Engineer: The target is the YolD-like protein from Priestia koreensis, and the binder is a 64-residue minibinder.
Target sequence: MKKQMGRTMVKWQPFASLPTQYEGIRDLIEEKNKLPRPILSDYQKEEISRVLQEALETQKTVHFTYYKNGMDLNEMGEISKIDLHTNTIVFIDVFSYQNIHKVEDIIDVRFA
Starting binder: QNIEELAIELLKRYVKKYGDSKKEMRKLYRIIMEEFAEQGISKDETFRFSSAWFLYWRRLRAQQ

The predicted pose of the binder on its target:
């Protein structure tokens, strides 16, 4: 399997097959290069809380980064609800789908 | 040659083959975000990609 290091600027050759074939090899890809869960400082947690609250109030689009399965993943959209009972948020992505995230998994939130 | 241009190029190729529905675009976007995470693409580049991708997709939808 060839390592995708990009010295030749391959025009998304790995992506050329992703739309139709990705499902069949996804499990193998997801097991590689897992990262530990980030440890956030108190400052970072406070900043996330501030931005989440402002995003909820303004309904402005944010870049939202969260930890899942050894990866730092990005979503783009709006914060629809912050549920303190379950310690979760409801995120409406730019495609209008609901996604629910645990607050403990949030790494970063920034306005777009 | 930059990340914004690459986003538009990838989206054009995908839309030509599979259309531009919300479902297909969300599926593609999530696959790309996982690939970026695995390749160690910076948050700055990821955000620039996402913004360009979304704006271009919105323009395509508005032309219909």
């Amino acid at each position: 399997m060839k390592k995708q290091m990009g010295r030749t600027m391959v025009k998304w050759q790995p992506f050329a097959s992703l739309p139709t074939q990705y499902e069949g090899i996804r499990d193998l890809i997801e097991e590689k290069n897992k990262l530990p869960r980030p440890i956030l400082s108190d400052y970072q947690k406070e900043e996330i809380s501030r931005v989440l609250q402002e995003a909820l109030e303004t309904q402005k689009t944010v870049h939202f980064t969260y930890y899942k399965n050894g990866m730092d993943l990005n979503e783009m959209g709006e914060i629809s609800k912050i549920d303190l009972h379950t310690n979760t948020i409801v995120f409406i992505d730019v495609f209008s789908y609901q996604n629910i995230h645990k607050v403990e998994d949030i790494i970063d939130v920034r306005f777009a | 040659q930059n990340i914004e241009e690459l986003a538009i190029e990838l989206l054009k190729r995908y839309v030509k083959k599979y259309g531009d529905s919300k479902k297909e675009m969300r599926k593609l976007y999530r696959i790309i975000m996982e690939e970026f995470a695995e390749q160690g693409i910076s948050k700055d580049e990821t955000f620039r990609f996402s913004s360009a991708w979304f704006l271009y997709w919105r323009r395509l939808r508005a032309q219909q």
Nothing here has been tested at the bench: the structures, and every effect on binding, are a model's predictions.

Engineer: The first trial is A37Q, in the binder's helix 2. What does Ala37 touch beforehand?

Analyst: That can't be said, because the starting design has no binding pose the model is sure of. The mutation is disfavored by the calculation, so the best design so far is still the start. Gln37 brings no reliable pose either. A plausible reason is size: glutamine is much bulkier than alanine and may crowd its surroundings.

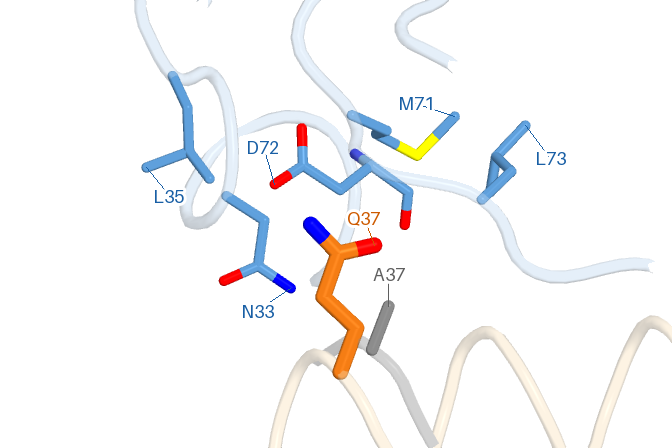
The A37Q mutation, old side chain in gray and new one in orange, with target residues Asn33, Leu35, Met71, Asp72 and Leu73 in blue. Throughout, dashed lines are the polar contacts of just the one model drawn; the discussion ignores those that don't recur across predictions.

Engineer: Next is F36L + F47E, one mutation in helix 2 and one in helix 3. Both remove an aromatic ring, and the second adds a negative charge.

Analyst: The old contacts of Phe36 and Phe47 are equally uncertain. Together the mutations are predicted to be harmless, scoring about level with the best design so far, which stays unchanged. The new pose is no clearer, so the contacts offer no explanation, and opposing effects could be hidden in the pair.

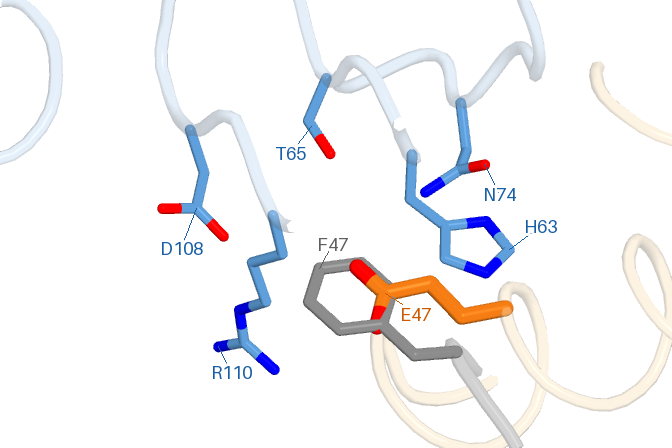
The F47E mutation beside target residues His63, Thr65, Asn74, Asp108 and Arg110.

Engineer: Then K22L, in helix 2, a charged side chain exchanged for a greasy one. Is anything known about Lys22's partners?

Analyst: Not with confidence. Predicted affinity decreases, and the mutation is dropped. Leu22 has no trustworthy pose, but leucine does give up the polar group that lysine offers, which may be what costs it.

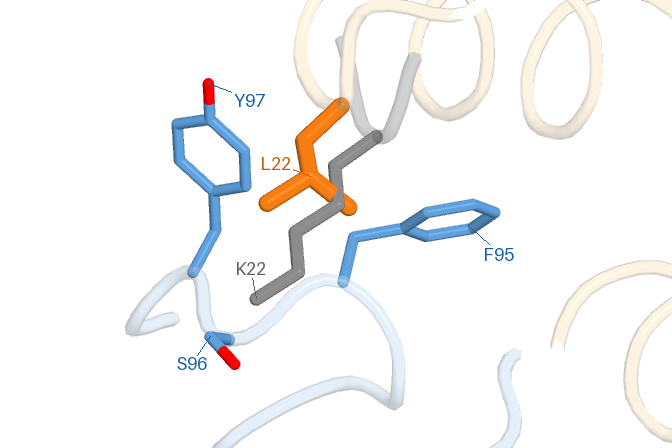
The K22L mutation beside target residues Phe95, Ser96 and Tyr97.

Engineer: The same position returns in L10V + K22R. Leu10 is in helix 1, and neither old residue has a dependable contact. What happens?

Analyst: The modelled interaction gets stronger, and the pair is carried forward. The pose can now be read: Arg22 lies against the target's Ser96, while Val10 has no lasting contact. Arginine keeps position 22 polar and positively charged, which may help, but the trial can't divide the credit between the two mutations.

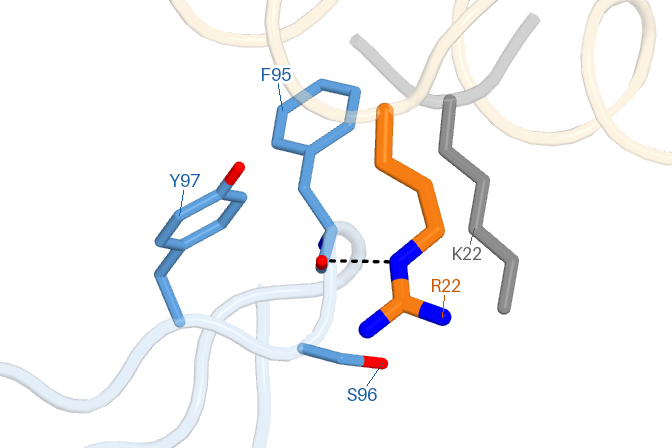
The K22R mutation beside target residues Phe95, Ser96 and Tyr97.

Engineer: Now I3L + L28F + W57L, with one mutation in each helix. What do the old residues do?

Analyst: Ile3 has no lasting contact, Leu28 only grazes the target's Leu18, and Trp57 rests against the target's Phe95. The trio scores below the best design so far, which therefore stays. The model also loses its confident pose, so no new contacts can be listed. Losing the aromatic Trp57 beside Phe95 is a reasonable suspect, though nothing here isolates it.

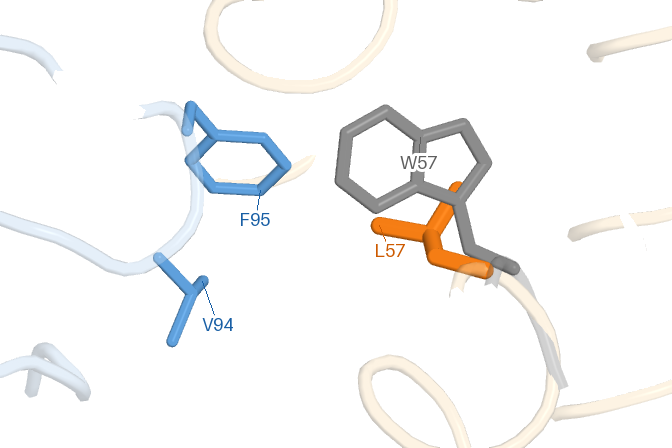
The W57L mutation beside target residues Val94 and Phe95.

Engineer: F47H comes alone this time. With a readable pose, what does Phe47 touch?

Analyst: From helix 3 it lies against the target's His63, Asn74 and Arg110. Changing it leaves predicted affinity about where it was, so the mutation isn't kept. His47 still rests on His63 and Arg110, and it now hydrogen-bonds to Asn74. Perhaps the added polar contact roughly offsets the smaller ring.

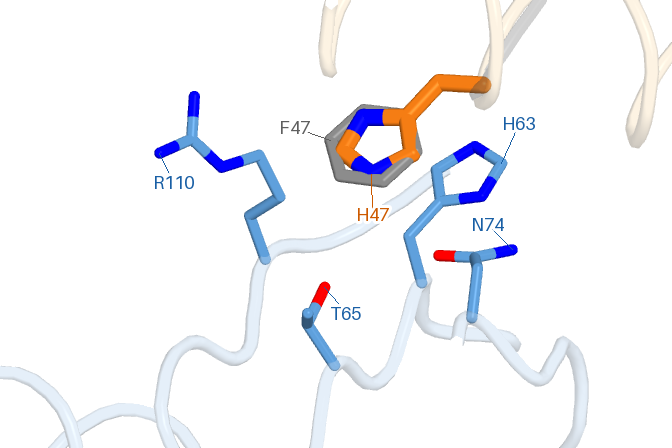
The F47H mutation, with the old binder laid onto the new pose, beside target residues His63, Thr65, Asn74 and Arg110.

Engineer: Next is R22N + K23R, neighbors in helix 2. Arg22 sits against the target's Ser96. And Lys23?

Analyst: Lys23 makes only marginal contact with the target's Tyr97. The pair is favored by the calculation and becomes the best design so far. The pose moves. Asn22's side chain hydrogen-bonds to the backbone of the target's Phe95 and also rests on that residue, while Arg23 stays marginal. Elsewhere, Arg13 gains contact with the target's Phe15, and Trp53 lets go of Phe95. A compact polar side chain seems to suit position 22, though the mutations came as a pair.

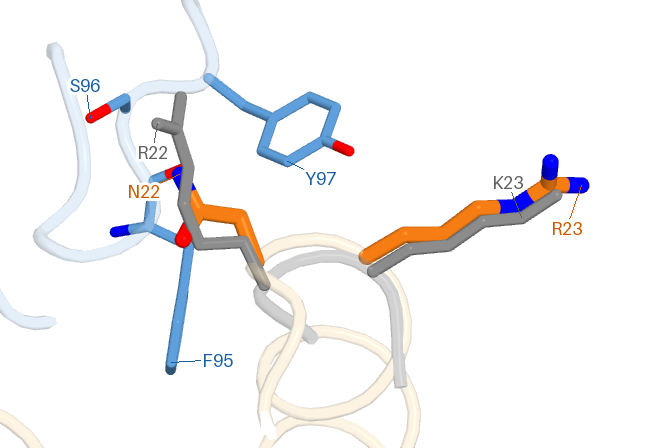
The R22N + K23R mutations beside target residues Phe95, Ser96 and Tyr97.

Engineer: F54V trims an aromatic in helix 3. What is Phe54 doing?

Analyst: It lies against the target's Met76 and Val94. The smaller residue scores above the best design so far and replaces it. Val54 keeps Val94 but not Met76, and the binder's Arg30 loses a hydrogen bond to the target's Asn99. On paper that is fewer contacts, so they don't explain the gain.

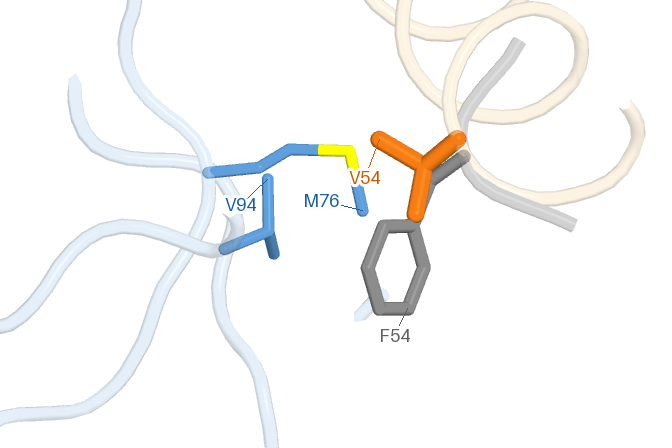
The F54V mutation beside target residues Met76 and Val94.

Engineer: M25Q + W53H puts two more polar side chains near the target's Phe95, one from helix 2 and one from helix 3. Do both old residues touch it?

Analyst: Yes, Met25 and Trp53 both rest on Phe95. The exchange is predicted to make no real difference, and the best design so far stands. Gln25 remains on Phe95, His53 has no lasting contact, and Phe36 picks up the target's Met9. That new contact may compensate for the lost one, but this is only a guess.

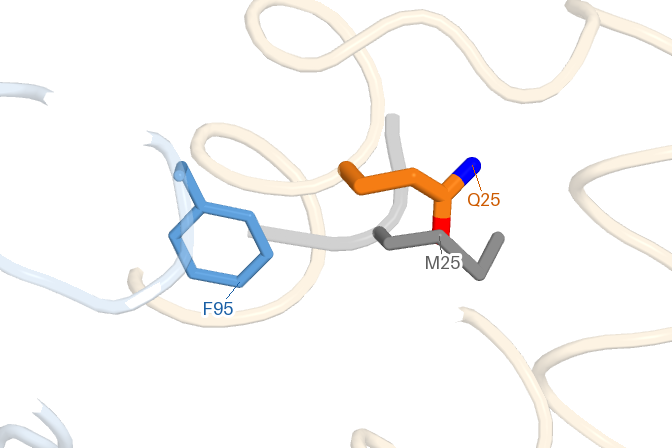
The M25Q mutation beside target residue Phe95.

Engineer: M25L + I31F + E38Y changes three residues of helix 2. What is at stake?

Analyst: Met25 lies on the target's Phe95 and Ile31 on its Tyr22. Glu38 lies against the target's Ile29 and Lys32, and forms a salt bridge with Lys32. The trio is predicted to be very harmful, far below the best design so far, which stays. No confident pose survives, so the contacts can't show which mutation is to blame.

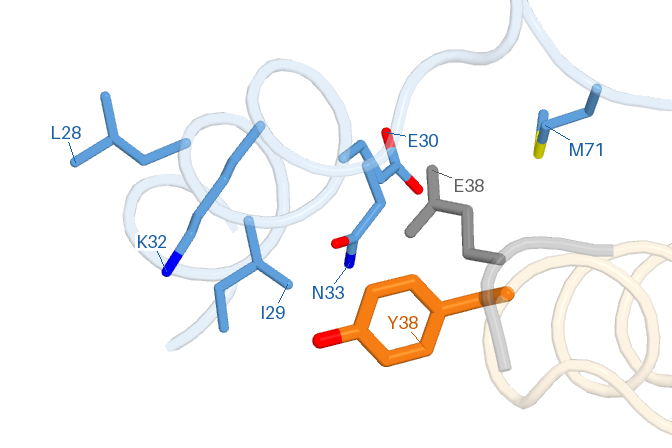
The E38Y mutation beside target residues Leu28, Ile29, Glu30, Lys32, Asn33 and Met71.

Engineer: R13D + R26Y + E34R changes the charge at three places. What do the old side chains hold?

Analyst: Arg13, in helix 1, hydrogen-bonds through its side chain to the backbone of the target's Ala16. In helix 2, the binder's Arg26 pairs with the target's Asp93, hydrogen-bonds to Asn99 and lies on Phe95 and Tyr97, while Glu34 rests on Met71. The modelled interaction gets weaker, and the trio is rejected. The pose moves. Tyr26 keeps only Phe95 and Tyr97, Asp13 just brushes the target's Pro14, and Arg34 pairs with the target's Asp27. The binder's Glu35 and Glu38 also reach the target's Arg26. Those new salt bridges evidently don't make up for what is lost, and the lost charge at position 26 is a likely part of it.

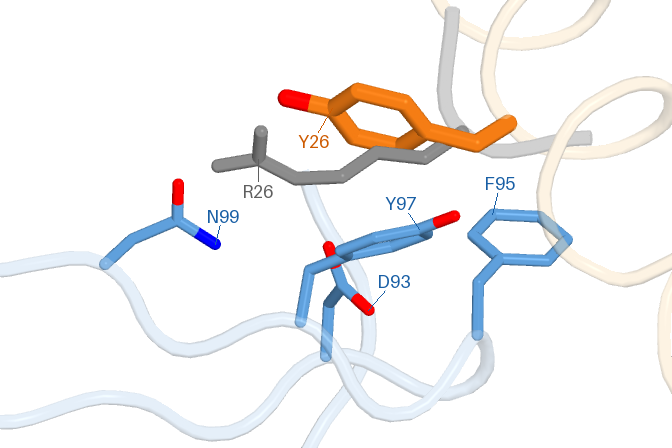
The R26Y mutation beside target residues Asp93, Phe95, Tyr97 and Asn99.

Engineer: R26M tests that position alone. The old contacts are the same four: Asp93, Asn99, Phe95 and Tyr97?

Analyst: The same four. Predicted affinity decreases sharply, and Arg26 stays. Met26 still lies on Phe95 and Tyr97, and in a moved pose the binder's Arg30 takes over both the salt bridge to Asp93 and the hydrogen bond to Asn99. Even so, the score falls far, which suggests that a positive charge at position 26 itself matters.

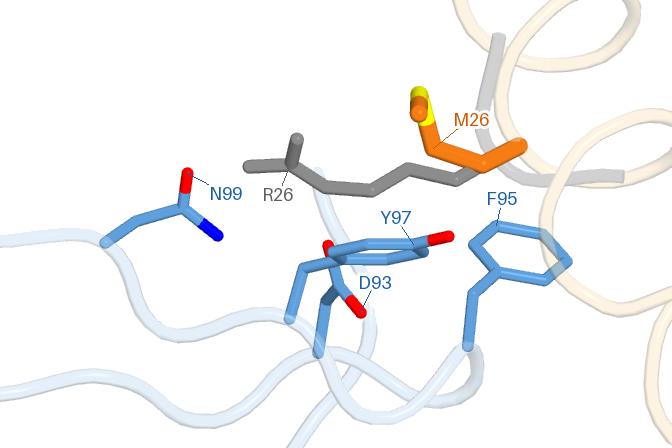
The R26M mutation beside target residues Asp93, Phe95, Tyr97 and Asn99.

Engineer: F36W swaps one aromatic for a larger one in helix 2. What does Phe36 touch?

Analyst: It rests on the target's Trp12. The larger ring is predicted to be harmful, and the best design so far is kept. The pose moves, Trp36 finds no lasting contact, and Met33 comes away from the target's Asn74. Tryptophan may simply be too big for this spot.

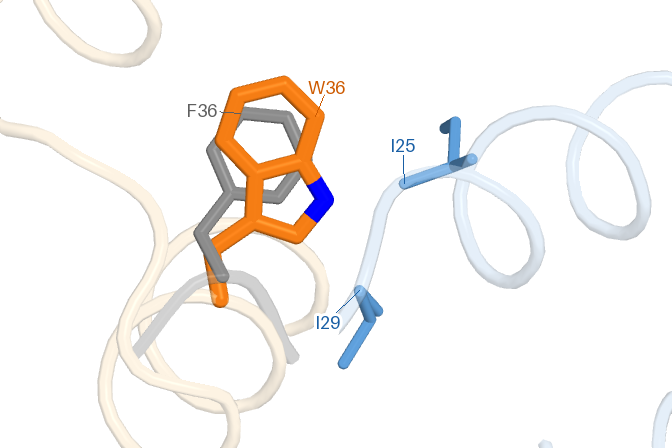
The F36W mutation, with the old binder laid onto the new pose, beside target residues Ile25 and Ile29.

Engineer: K43R, at the start of helix 3, keeps the positive charge. What surrounds Lys43?

Analyst: It forms a salt bridge with the target's Asp108 but sits close to Arg110, which carries the same charge. The mutation scores above the best design so far and is carried forward. In a moved pose, Arg43 keeps the salt bridge and also lies against Asp108, with Arg110 still nearby. Arginine's larger charged group may make more of the acidic neighbor.

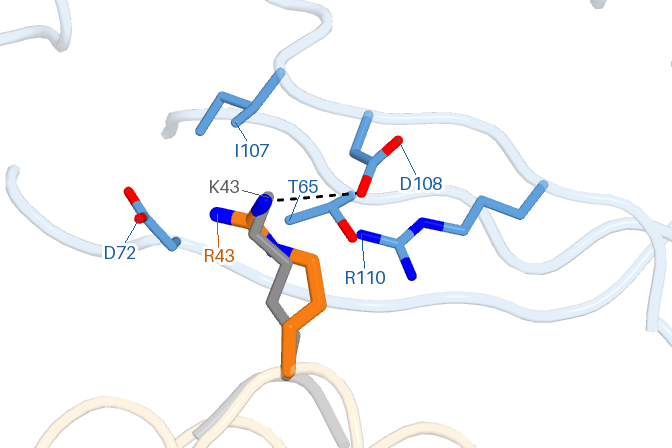
The K43R mutation beside target residues Thr65, Asp72, Ile107, Asp108 and Arg110.

Engineer: Y14L + N22R + W57Y touches all three helices and puts arginine back at position 22. What are the old contacts?

Analyst: Tyr14 has no lasting one. Asn22 hydrogen-bonds to the backbone of the target's Phe95 and rests on it, and Trp57 lies on Phe95 too. The trio is strongly disfavored by the calculation and goes no further. Yet Arg22 keeps that hydrogen bond and spreads over Phe95, Ser96 and Tyr97, Tyr57 stays on Phe95, and the binder's Glu34 pairs with the target's Arg26. Trp53 does leave Phe95, but the contacts don't account for so large a drop.

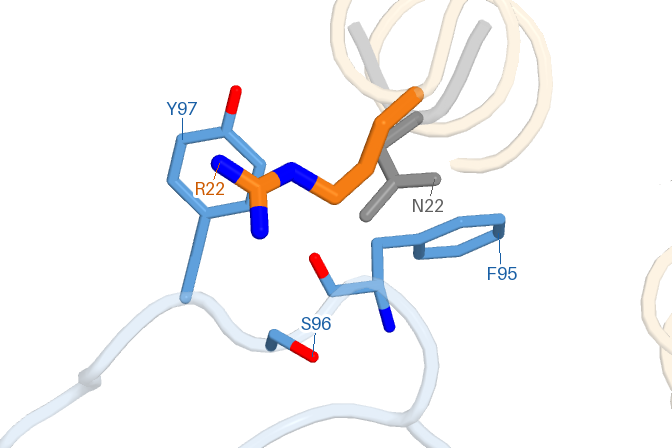
The N22R mutation beside target residues Phe95, Ser96 and Tyr97.

Engineer: M25V is a single mutation in helix 2, where Met25 rests on the target's Phe95. Does valine do the same job?

Analyst: Not according to the model: predicted affinity decreases, and Met25 stays. Val25 still touches Phe95. The pose moves, bringing Ile31 onto the target's Tyr22 and Glu38 onto Lys32, with a salt bridge. Valine is shorter than methionine, so it may cover Phe95 less well.

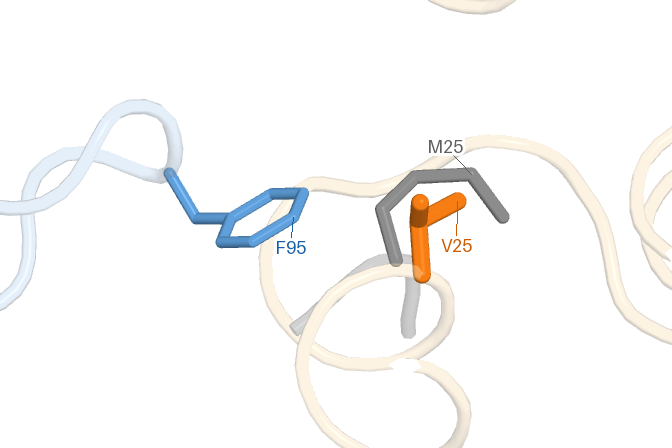
The M25V mutation beside target residue Phe95.

Engineer: N22W + E35L makes helix 2 greasier. Asn22 has its contacts with Phe95. What about Glu35?

Analyst: Glu35 rests on the target's Trp12. The pair lands far below the best design so far, which remains in place. Trp22 still lies on Phe95 but loses the hydrogen bond to its backbone, a likely part of the cost. Leu35 touches Trp12 and Ile25, Arg30 pairs with the target's Glu75, and Ile31 reaches Tyr22. Against that, Ala37 leaves Met71 and Trp53 leaves Phe95.

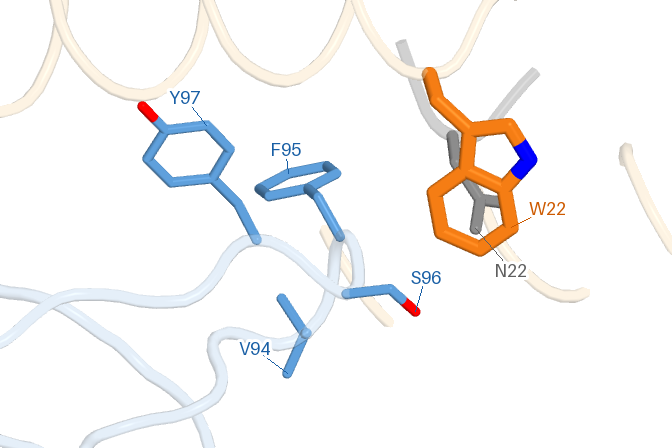
The N22W mutation beside target residues Val94, Phe95, Ser96 and Tyr97.

Engineer: E35I + E38K + F47H revisits three positions. Where do the old residues stand now?

Analyst: Glu35 rests on the target's Trp12, Glu38 barely reaches Asn33 and Met71, and Phe47 lies against His63 and Arg110. The trio is predicted to be helpful and becomes the best design so far. The pose moves. Ile35 now sits on the target's Tyr22, Lys38 on Ile29 and Met71, and His47 keeps its two neighbors while hydrogen-bonding to Asn74. Tyr29 also hydrogen-bonds to Asn74, Ile31 reaches Tyr22, and Glu34 pairs with the target's Arg26, while Arg43 loses its salt bridge to Asp108. The greasy and polar gains may both contribute, but the trial can't separate them.

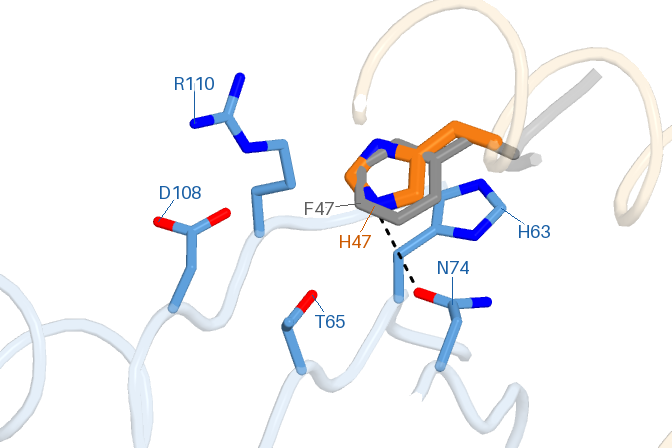
The F47H mutation beside target residues His63, Thr65, Asn74, Asp108 and Arg110.

Engineer: So which design is best overall?

Analyst: This last one. It is predicted to bind far better than the start, and its modelled interface is confident.
Final binder: QNIEELAIEVLKRYVKKYGDSNREMRKLYRIIMEIFAKQGISRDETHRFSSAWVLYWRRLRAQQ

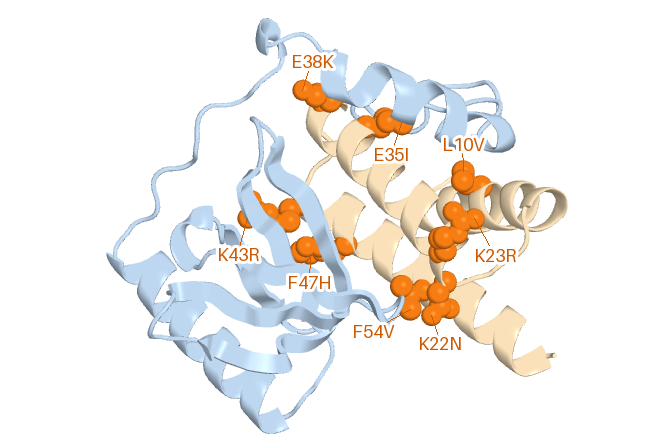
The whole final complex, target in pale blue and binder in pale orange, with the side chains that differ from the start as orange spheres.

Engineer: What does this target want from a binder?

Analyst: The predictions favor a helix 2 that meets the target's Phe95 with mixed chemistry. Position 26 wants arginine, for Asp93 and Asn99 as well as the nearby rings: methionine alone costs a lot, and tyrosine sits in a losing trio. Position 22 wants a polar side chain, with asparagine the best choice so far. Leucine alone is harmful there, and tryptophan and arginine both appear in groups that lose heavily.

At position 25, methionine beats valine, while glutamine is tolerated alongside W53H. Trp57 also covers Phe95, and both groups that replace it lose, though neither isolates it.

Around the rim, arginine at position 43 suits Asp108 despite Arg110 nearby, and valine at position 54 beats phenylalanine for reasons the contacts don't show. Histidine at position 47 is neutral alone, so its value within the last trio is open, as are the separate shares of Ile35 and Lys38.

What to avoid is bulk at positions 36 and 37, where tryptophan and glutamine are each disfavored, and giving up the charge at position 26 for greasy contact alone.